Nanobody edits at a helical site on CutA

A glutamate on one helix of the bacterial divalent-cation tolerance protein CutA lay at the centre of the site, where it formed hydrogen bonds with the backbone of the starting nanobody. All structures and effects on binding described here came from computational prediction, and are presumably sensible estimates rather than measurements.

The target sequence was: MTDAIVVLCTCPDQTRADLLCEQLLNQRLAACINQLSGVTSVYRWQGKVERATEIQLIIKSRQPLFAELQACIQANHPYEVPELLALPVSAGLPAYLDWLNEETA

The starting nanobody was: EVQLVESGGGVVQPGRSLRLSCAASGFSIRDYVIHWVRQAPGKGLEWIGNIFPKGVTAYNPSLKSLVTISRDDSTNTLYLQMNSLRAEDTAIYYCARTDPESFDDDNPLAGIDSWGKGTLVTVSS

Modelled complex:
């Protein structure tokens, strides 16, 4: 059983995405982050359906770090309530999971 | 044995700043979530904020603009900087710790396993 998690977080632009990634990696709160550009977010806001182009972060981390990871994102994210969802990893390549643990120690 | 010893309290005039210290022994502060908590006369405990093992800080939203938490790993000491002090900041100030695996961001006080004895801050003209 691994304590690895995948954290989903969206950013409004590349500059913010790069800043968050740098902060999370430098503090060893994440081992790897995918940045997916060209993401269209469609959501209901104040009674209307809205659209925005965003960057989707897929953050590889560990469950014990989530509270600190959340605090780091909240301090650096432009939204008051950013998308921040943790999904447990049910299984993974053992060598990859070992690397994840090492890079977030 | 785990110990947390606060210092730096005293009487201070409104509008002034004050820095409190918390000397830790028996453990490394970089391995735990370390909190500042206060209790005003006749009131319950109020969480001020904490510093996480990797150095990220979090604060009570109502106090965020008035306080800064920092630590010095080489001296195993936590600090609380308080600015623009008001009479309502009169309280006993405690440092406390939580095992990172027991931390609950919805209820930061729930997982505290060790407390200091506190230091009294009186804001009085």
């Amino acid at each position: 059983m691994t304590d690895a998690i995948v954290v989903l977080c969206t950013c409004p632009d590349q500059t913010r995405a790069d800043l968050l990634c740098e902060q999370l990696l430098n503090q060893r709160l994440a081992a790897c982050i995918n940045q997916l550009s060209g993401v269209t977010s469609v959501y209901r806001w104040q009674g209307k359906v809205e659209r925005a182009t965003e960057i989707q972060l897929i953050i590889k981390s560990r469950q014990p770090l989530f509270a600190e990871l959340q605090a780091c994102i909240q301090a650096n994210h432009p939204y008051e309530v950013p998308e921040l969802l943790a999904l447990p990893v049910s299984a993974g390549l053992p060598a990859y999971l070992d690397w994840l643990n090492e890079e977030t120690a | 044995e785990v110990q947390l010893v606060e210092s730096g309290g005293g009487v201070v005039q409104p509008g002034r700043s004050l820095r409190l210290s918390c000397a830790a022994s028996g453990f490394s502060i970089r391995d735990y979530v370390i909190h500042w908590v206060r209790q005003a006369p006749g009131k319950g405990l109020e969480w001020i904020g904490n510093i996480f093992p990797k150095g990220v800080t979090a604060y009570n939203p109502s106090l965020k603009s008035l306080v800064t938490i920092s630590r010095d790993d080489s001296t195993n000491t936590l600090y609380l900087q308080m600015n623009s002090l008001r009479a309502e900041d009169t309280a006993i100030y405690y440092c406390a710790r939580t095992d990172p695996e027991s931390f609950d961001d919805d209820n930061p006080l729930a997982g505290i396993d060790s407390w200091g004895k506190g230091t009294l801050v009186t804001v009085s003209s």

Numbering ran sequentially along each chain, without an antibody scheme. The central glutamate, target Glu68, bonded to Lys54, Gly55 and Val56 in the binder's CDR2 loop, with binder Phe52 alongside. From CDR3, Phe103 rested on target Ala67 and Asp105 reached target Gln70.

The first trial combined P53M, D105H and D106Y. Pro53 had grazed target Glu68, Asp105 had hydrogen-bonded to Gln70, and Asp106 had no lasting contact. Predicted binding improved, and all three edits were kept. Met53 lay against target Leu65 and made a backbone hydrogen bond to Glu68, plausibly using the amide hydrogen that proline lacks. His105 kept the Gln70 bond, added one to the Ala67 backbone and covered Ala67, Gln70 and Ala71. Binder Glu101 gained contact with target Pro64, while Tyr106 stayed free. No single edit could be credited.

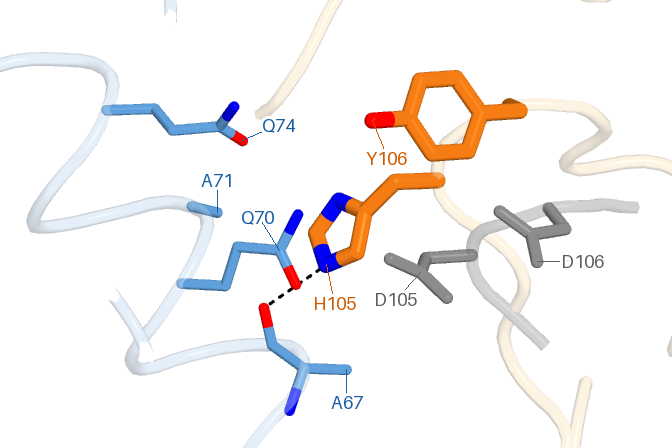
D105H and D106Y are shown with old side chains in gray, new ones in orange, and target Ala67, Gln70, Ala71 and Gln74 in blue. The close-ups each come from a single predicted structure, whose polar contacts are dashed; the text follows the consensus of the predictions, so the two can differ.

Next came F52W, M53S and E101S. Phe52 had touched target Ala67, Glu68 and Ala71, Met53 had met Leu65 and Glu68, and Glu101 had lain against Gln63 and Pro64. The modelled interface deteriorated. Trp52 kept the same partners, but packing by binder residues 53, 101 and 103 was lost, probably outweighing new hydrogen bonds to target Glu68 and Gln74.

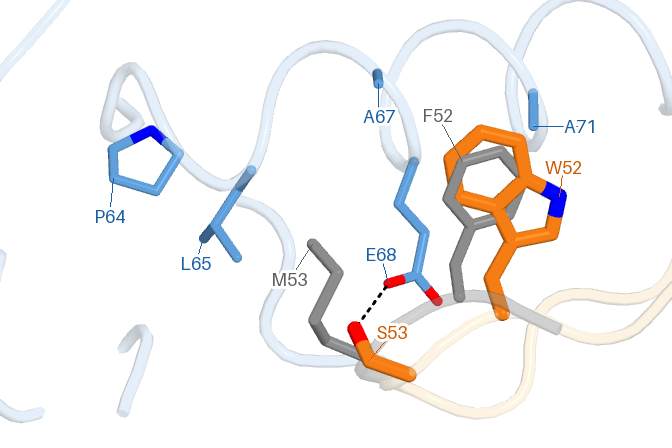
F52W and M53S appear beside target Leu65, Ala67, Glu68 and Ala71.

F52Y, V56N and P100M changed the same ring, a valine touching target Glu68, Ala71 and Cys72, and a proline brushing Pro64 and Ala67. Predicted binding was greatly reduced. The nanobody could not be placed reliably, so added polarity beside the target's alanines was only a possible cause.

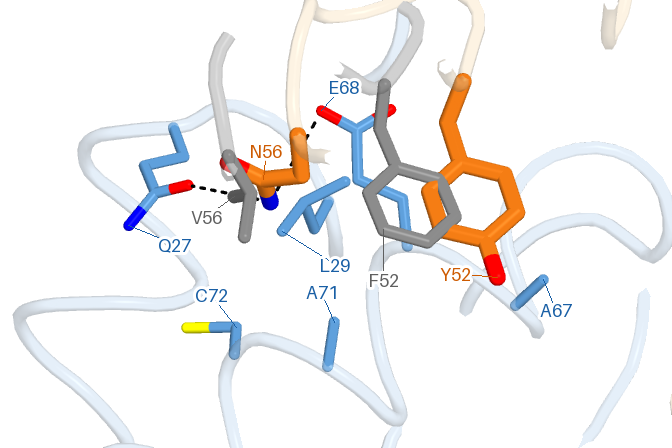
V56N and F52Y are drawn with target Ala67, Glu68, Ala71 and Cys72.

The fourth trial paired K54R with E101D. Lys54 had lain along target Arg28, Leu29, Leu65 and Glu68 and bonded to the backbone of Thr104 and Ala105, while Glu101 had met Gln63 and Pro64. The variant was inferior by the score. Arg54 bonded to the backbone of target Arg28 and Thr104 but approached Arg62, which may have repelled it. The shorter Asp101 lost steady contact, and binder His105 lost its bond to target Gln70.

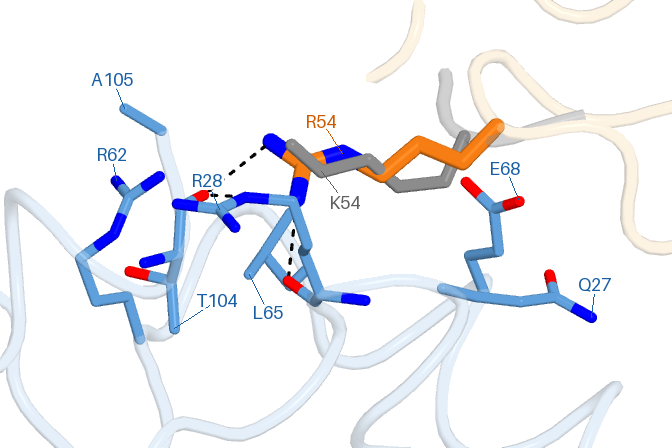
K54R is shown among target Arg28, Arg62, Glu68 and Thr104.

P100L and E101F replaced the proline skimming target Pro64 and Ala67 and the glutamate against Gln63 and Pro64. Predicted binding was reduced. Both new side chains settled on Pro64 and the Gln63 contact disappeared, suggesting that bulk on Pro64 was a poor substitute.

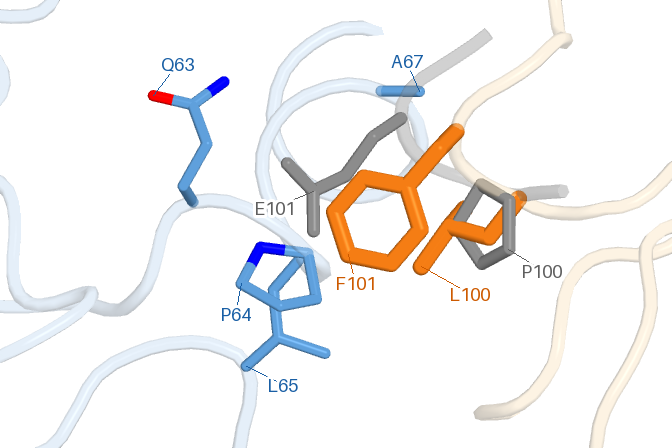
P100L and E101F appear with target Gln63, Pro64, Leu65 and Ala67.

F52L, V56I and F103V exchanged hydrophobic residues that together covered target Ala67, Glu68, Ala71 and Cys72. The modelled interface deteriorated sharply, leaving no dependable binding arrangement. Two flat rings may have fitted over the small alanines better than branched chains could, although Ile56 could also have contributed.

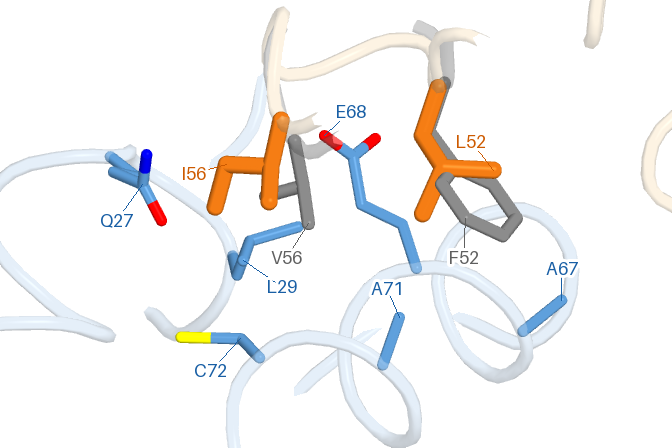
V56I and F52L are laid onto the earlier pose near target Ala67, Glu68, Ala71 and Cys72.

In the seventh trial, V56T and E101L altered the valine on target Glu68, Ala71 and Cys72 and the glutamate on Gln63 and Pro64. The result was superior by the score and became the best design so far. Thr56 kept the backbone bond to Glu68 and traded packing on Ala71 and Cys72 for hydrogen bonds to Gln27 and Glu68, while Leu101 rested on Gln63. A hydroxyl on a valine-sized side chain plausibly suited these polar neighbours, but removing the charge at binder position 101 may also have helped.

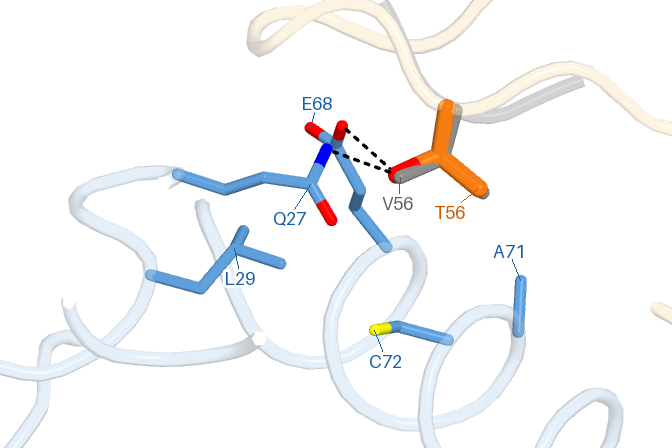
V56T is drawn with target Gln27, Glu68, Ala71 and Cys72.

T56Q and L101I then revisited the threonine bonded to target Gln27 and Glu68 and the leucine on Gln63. Together they reduced predicted binding. Gln56 packed much as valine had and lacked threonine's side-chain bonds, perhaps because its polar end reached too far. Ile101 shifted to target Pro64.

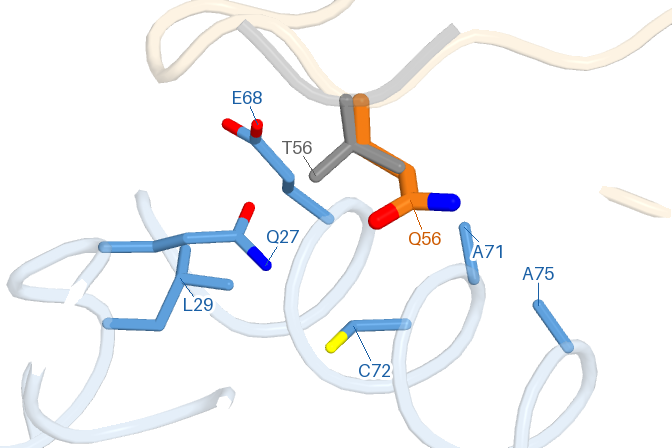
T56Q appears near target Gln27, Glu68, Ala71 and Cys72.

K54N, G55H and L101S changed the lysine reaching the target's C-terminus, the glycine bonded to Glu68 and the leucine on Gln63. This design was far inferior by the score and had no trustworthy placement. Shorter reach at position 54 or crowding at 55 might have unsettled CDR2.

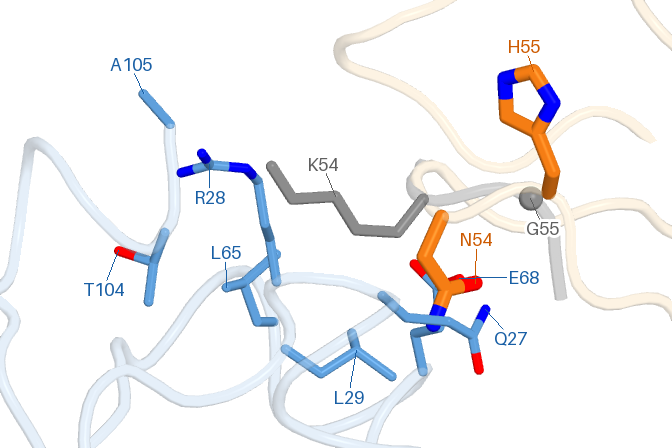
K54N and G55H are overlaid on the earlier pose with target Arg28, Glu68, Thr104 and Ala105.

The tenth trial joined I34M, at a CDR1 residue without steady target contact, to T56V, at the threonine bonded to target Gln27 and Glu68. Predicted binding was essentially unchanged, and neither edit was adopted. Val56 lost the hydroxyl bonds but kept its backbone bond and touched Glu68 and Ala71. Either threonine's advantage was small or Met34, still out of contact, compensated indirectly.

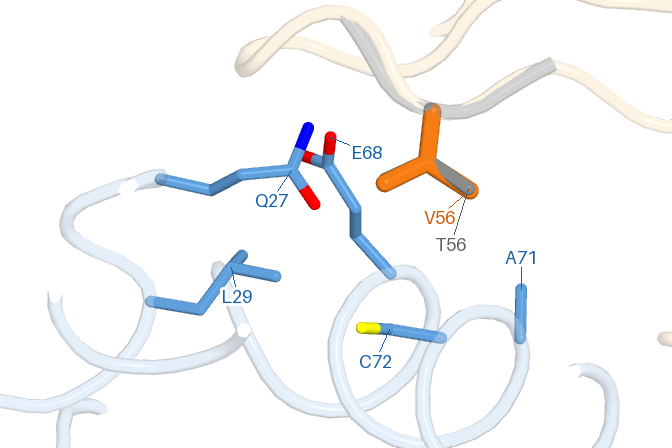
T56V is shown beside target Gln27, Glu68 and Ala71.

F52D and F103R replaced the two rings that met on target Ala67. The modelled interface deteriorated severely, and the complex could not be predicted with confidence. Charged groups would probably pay to shed water against alanine methyl groups, which offer no bonds in return.

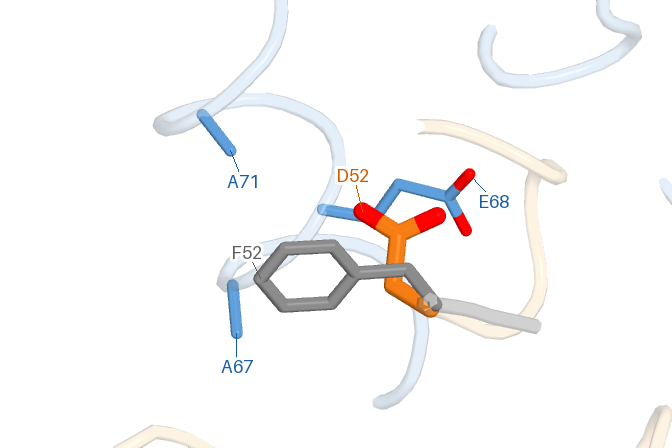
F52D is placed on the earlier pose by target Ala67, Glu68 and Ala71.

I29F and I34M both fell in CDR1, where neither isoleucine had held a target contact. Predicted binding improved, making this the best design so far. The new residues also lacked steady contacts, but binder Lys54 gained a backbone hydrogen bond to target Gln27. Repacking within the nanobody may have adjusted CDR2, though direct contacts did not explain the gain.

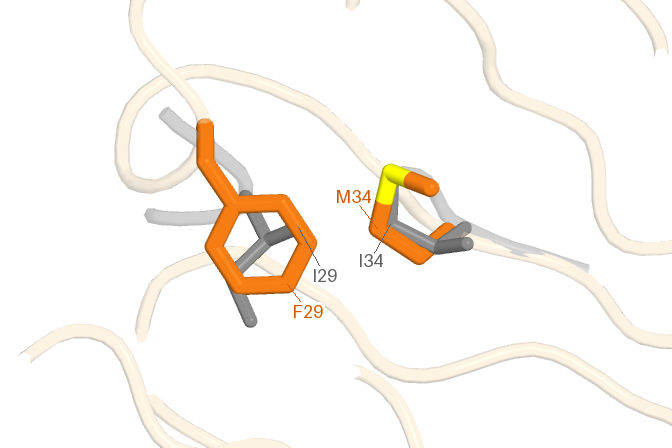
I29F and I34M are shown with no target residue near enough to draw.

K54G, G55N and T56S rewrote the stretch whose backbone held target Glu68 and which also bonded to Gln27. Predicted binding was strongly reduced, with no reliable position for the nanobody. Losing the lysine side chain and moving the glycine could both have disrupted the loop's fit.

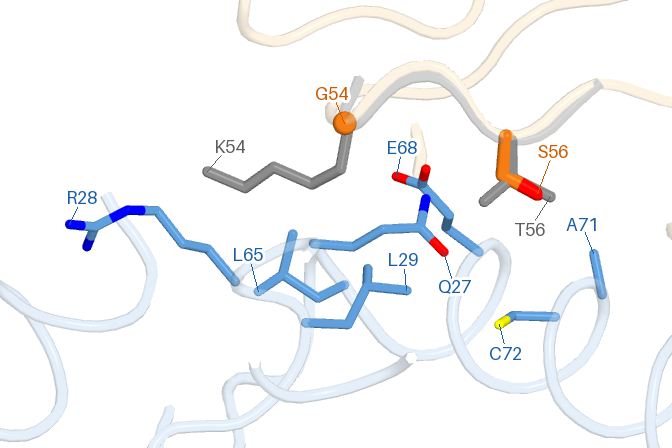
K54G and T56S are superimposed on the earlier pose with target Gln27, Leu29, Leu65 and Glu68.

G55I and F103M altered the glycine bonded to target Glu68 and the ring on Ala67. By the score the pair was much inferior, and its binding geometry was uncertain. As with the other Gly55 variants, the turn may not have accommodated a side chain, but that edit was never made alone.

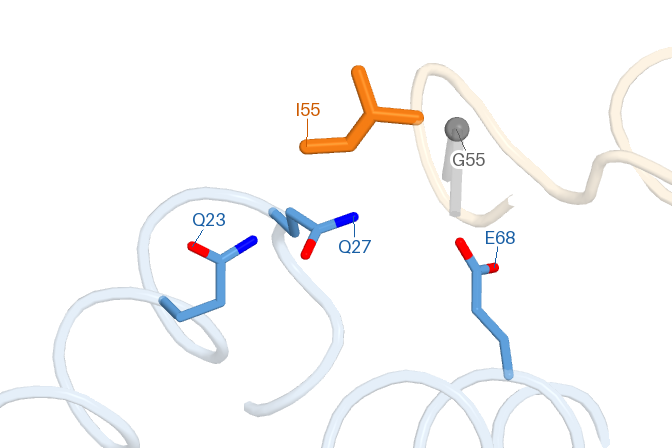
G55I is laid onto the earlier pose near target Gln23, Gln27 and Glu68.

K54T, T56Q and H105Q changed residues bonded, respectively, to the target's C-terminal backbone, to Gln27 and Glu68, and to Ala67 and Gln70. A large deterioration of the modelled interface followed, and no credible arrangement emerged. Gln56 had earlier allowed a defined complex, so suspicion fell more on the other two edits or their combination.

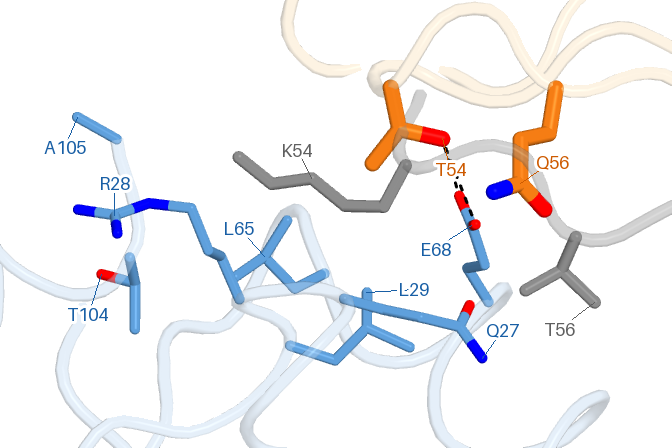
K54T and T56Q appear with target Gln27, Glu68, Thr104 and Ala105.

F52W, K54R and H105V replaced two rings lying on target Ala67 and Ala71 and the lysine bonded to Thr104 and Ala105. Predicted binding was reduced. Trp52 retained its partners, Arg54 again neared target Arg62, and Val105 only brushed Gln70 and Gln74. Binder Met53, Leu101 and Phe103 lost packing, although Thr56 gained some on target Cys72. Repulsion and a looser fit were both plausible causes.

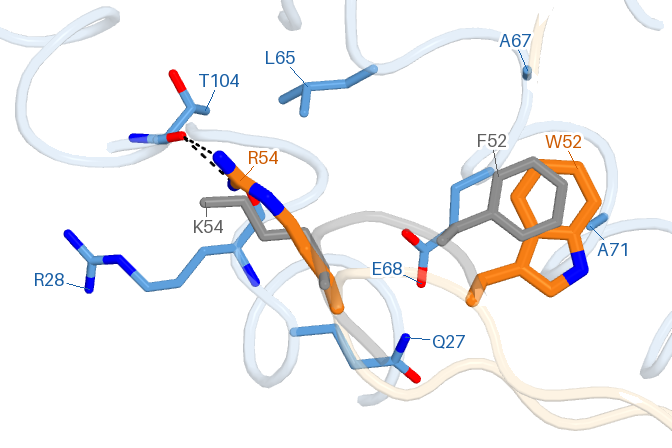
K54R and F52W are drawn with target Arg28, Ala67, Glu68, Ala71 and Thr104.

F52L, L101F and F103W altered both phenylalanines on target Ala67 and the leucine on Gln63. The variant proved far inferior by the score, and its position on the target was unresolved. Leu52 and Phe101 had each appeared in poorer designs before, consistent with shape mattering beyond hydrophobicity.

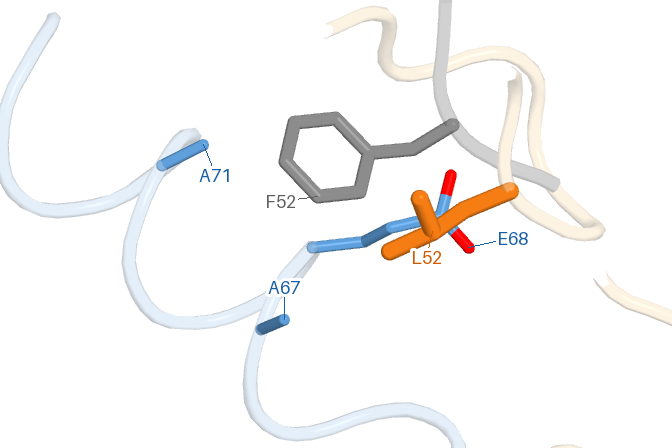
F52L is shown with target Ala67, Glu68 and Ala71.

The overall best design came from the twelfth trial and carried I29F, I34M, P53M, V56T, E101L, D105H and D106Y. Its predicted binding was greatly improved over the start, and its interface was modelled with confidence.

Its sequence was: EVQLVESGGGVVQPGRSLRLSCAASGFSFRDYVMHWVRQAPGKGLEWIGNIFMKGTTAYNPSLKSLVTISRDDSTNTLYLQMNSLRAEDTAIYYCARTDPLSFDHYNPLAGIDSWGKGTLVTVSS

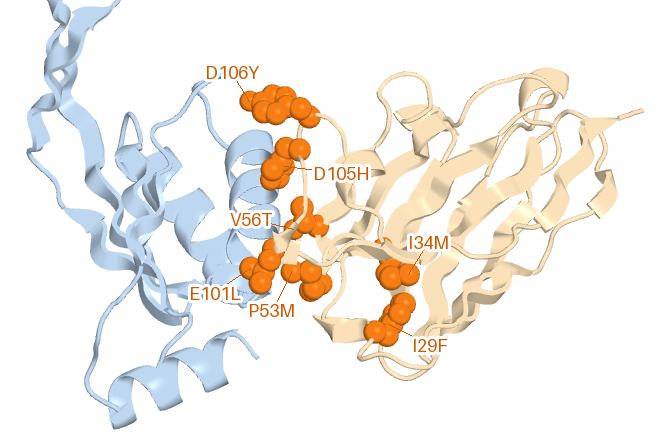
The final complex is shown with the target pale blue, the binder pale orange and side chains that differ from the start as orange spheres.

The predictions favored a binder whose backbone at positions 53 to 56 hydrogen-bonded to target Glu68. Within that stretch they preferred methionine at 53 against target Leu65, lysine at 54 reaching the target's C-terminal backbone, glycine at 55, and a compact residue at 56, either threonine or possibly valine. Around it they favored binder Phe52, Phe103 and His105 as flat rings on the helix bearing target Ala67, Gln70 and Ala71, with Leu101 on target Gln63 and Phe29 and Met34 as likely indirect support. They disfavored charged or aliphatic replacements for the interface phenylalanines, larger rings in their place, arginine or short residues at 54, and any side chain at 55. Because edits always came in groups, each single-position preference remained an inference.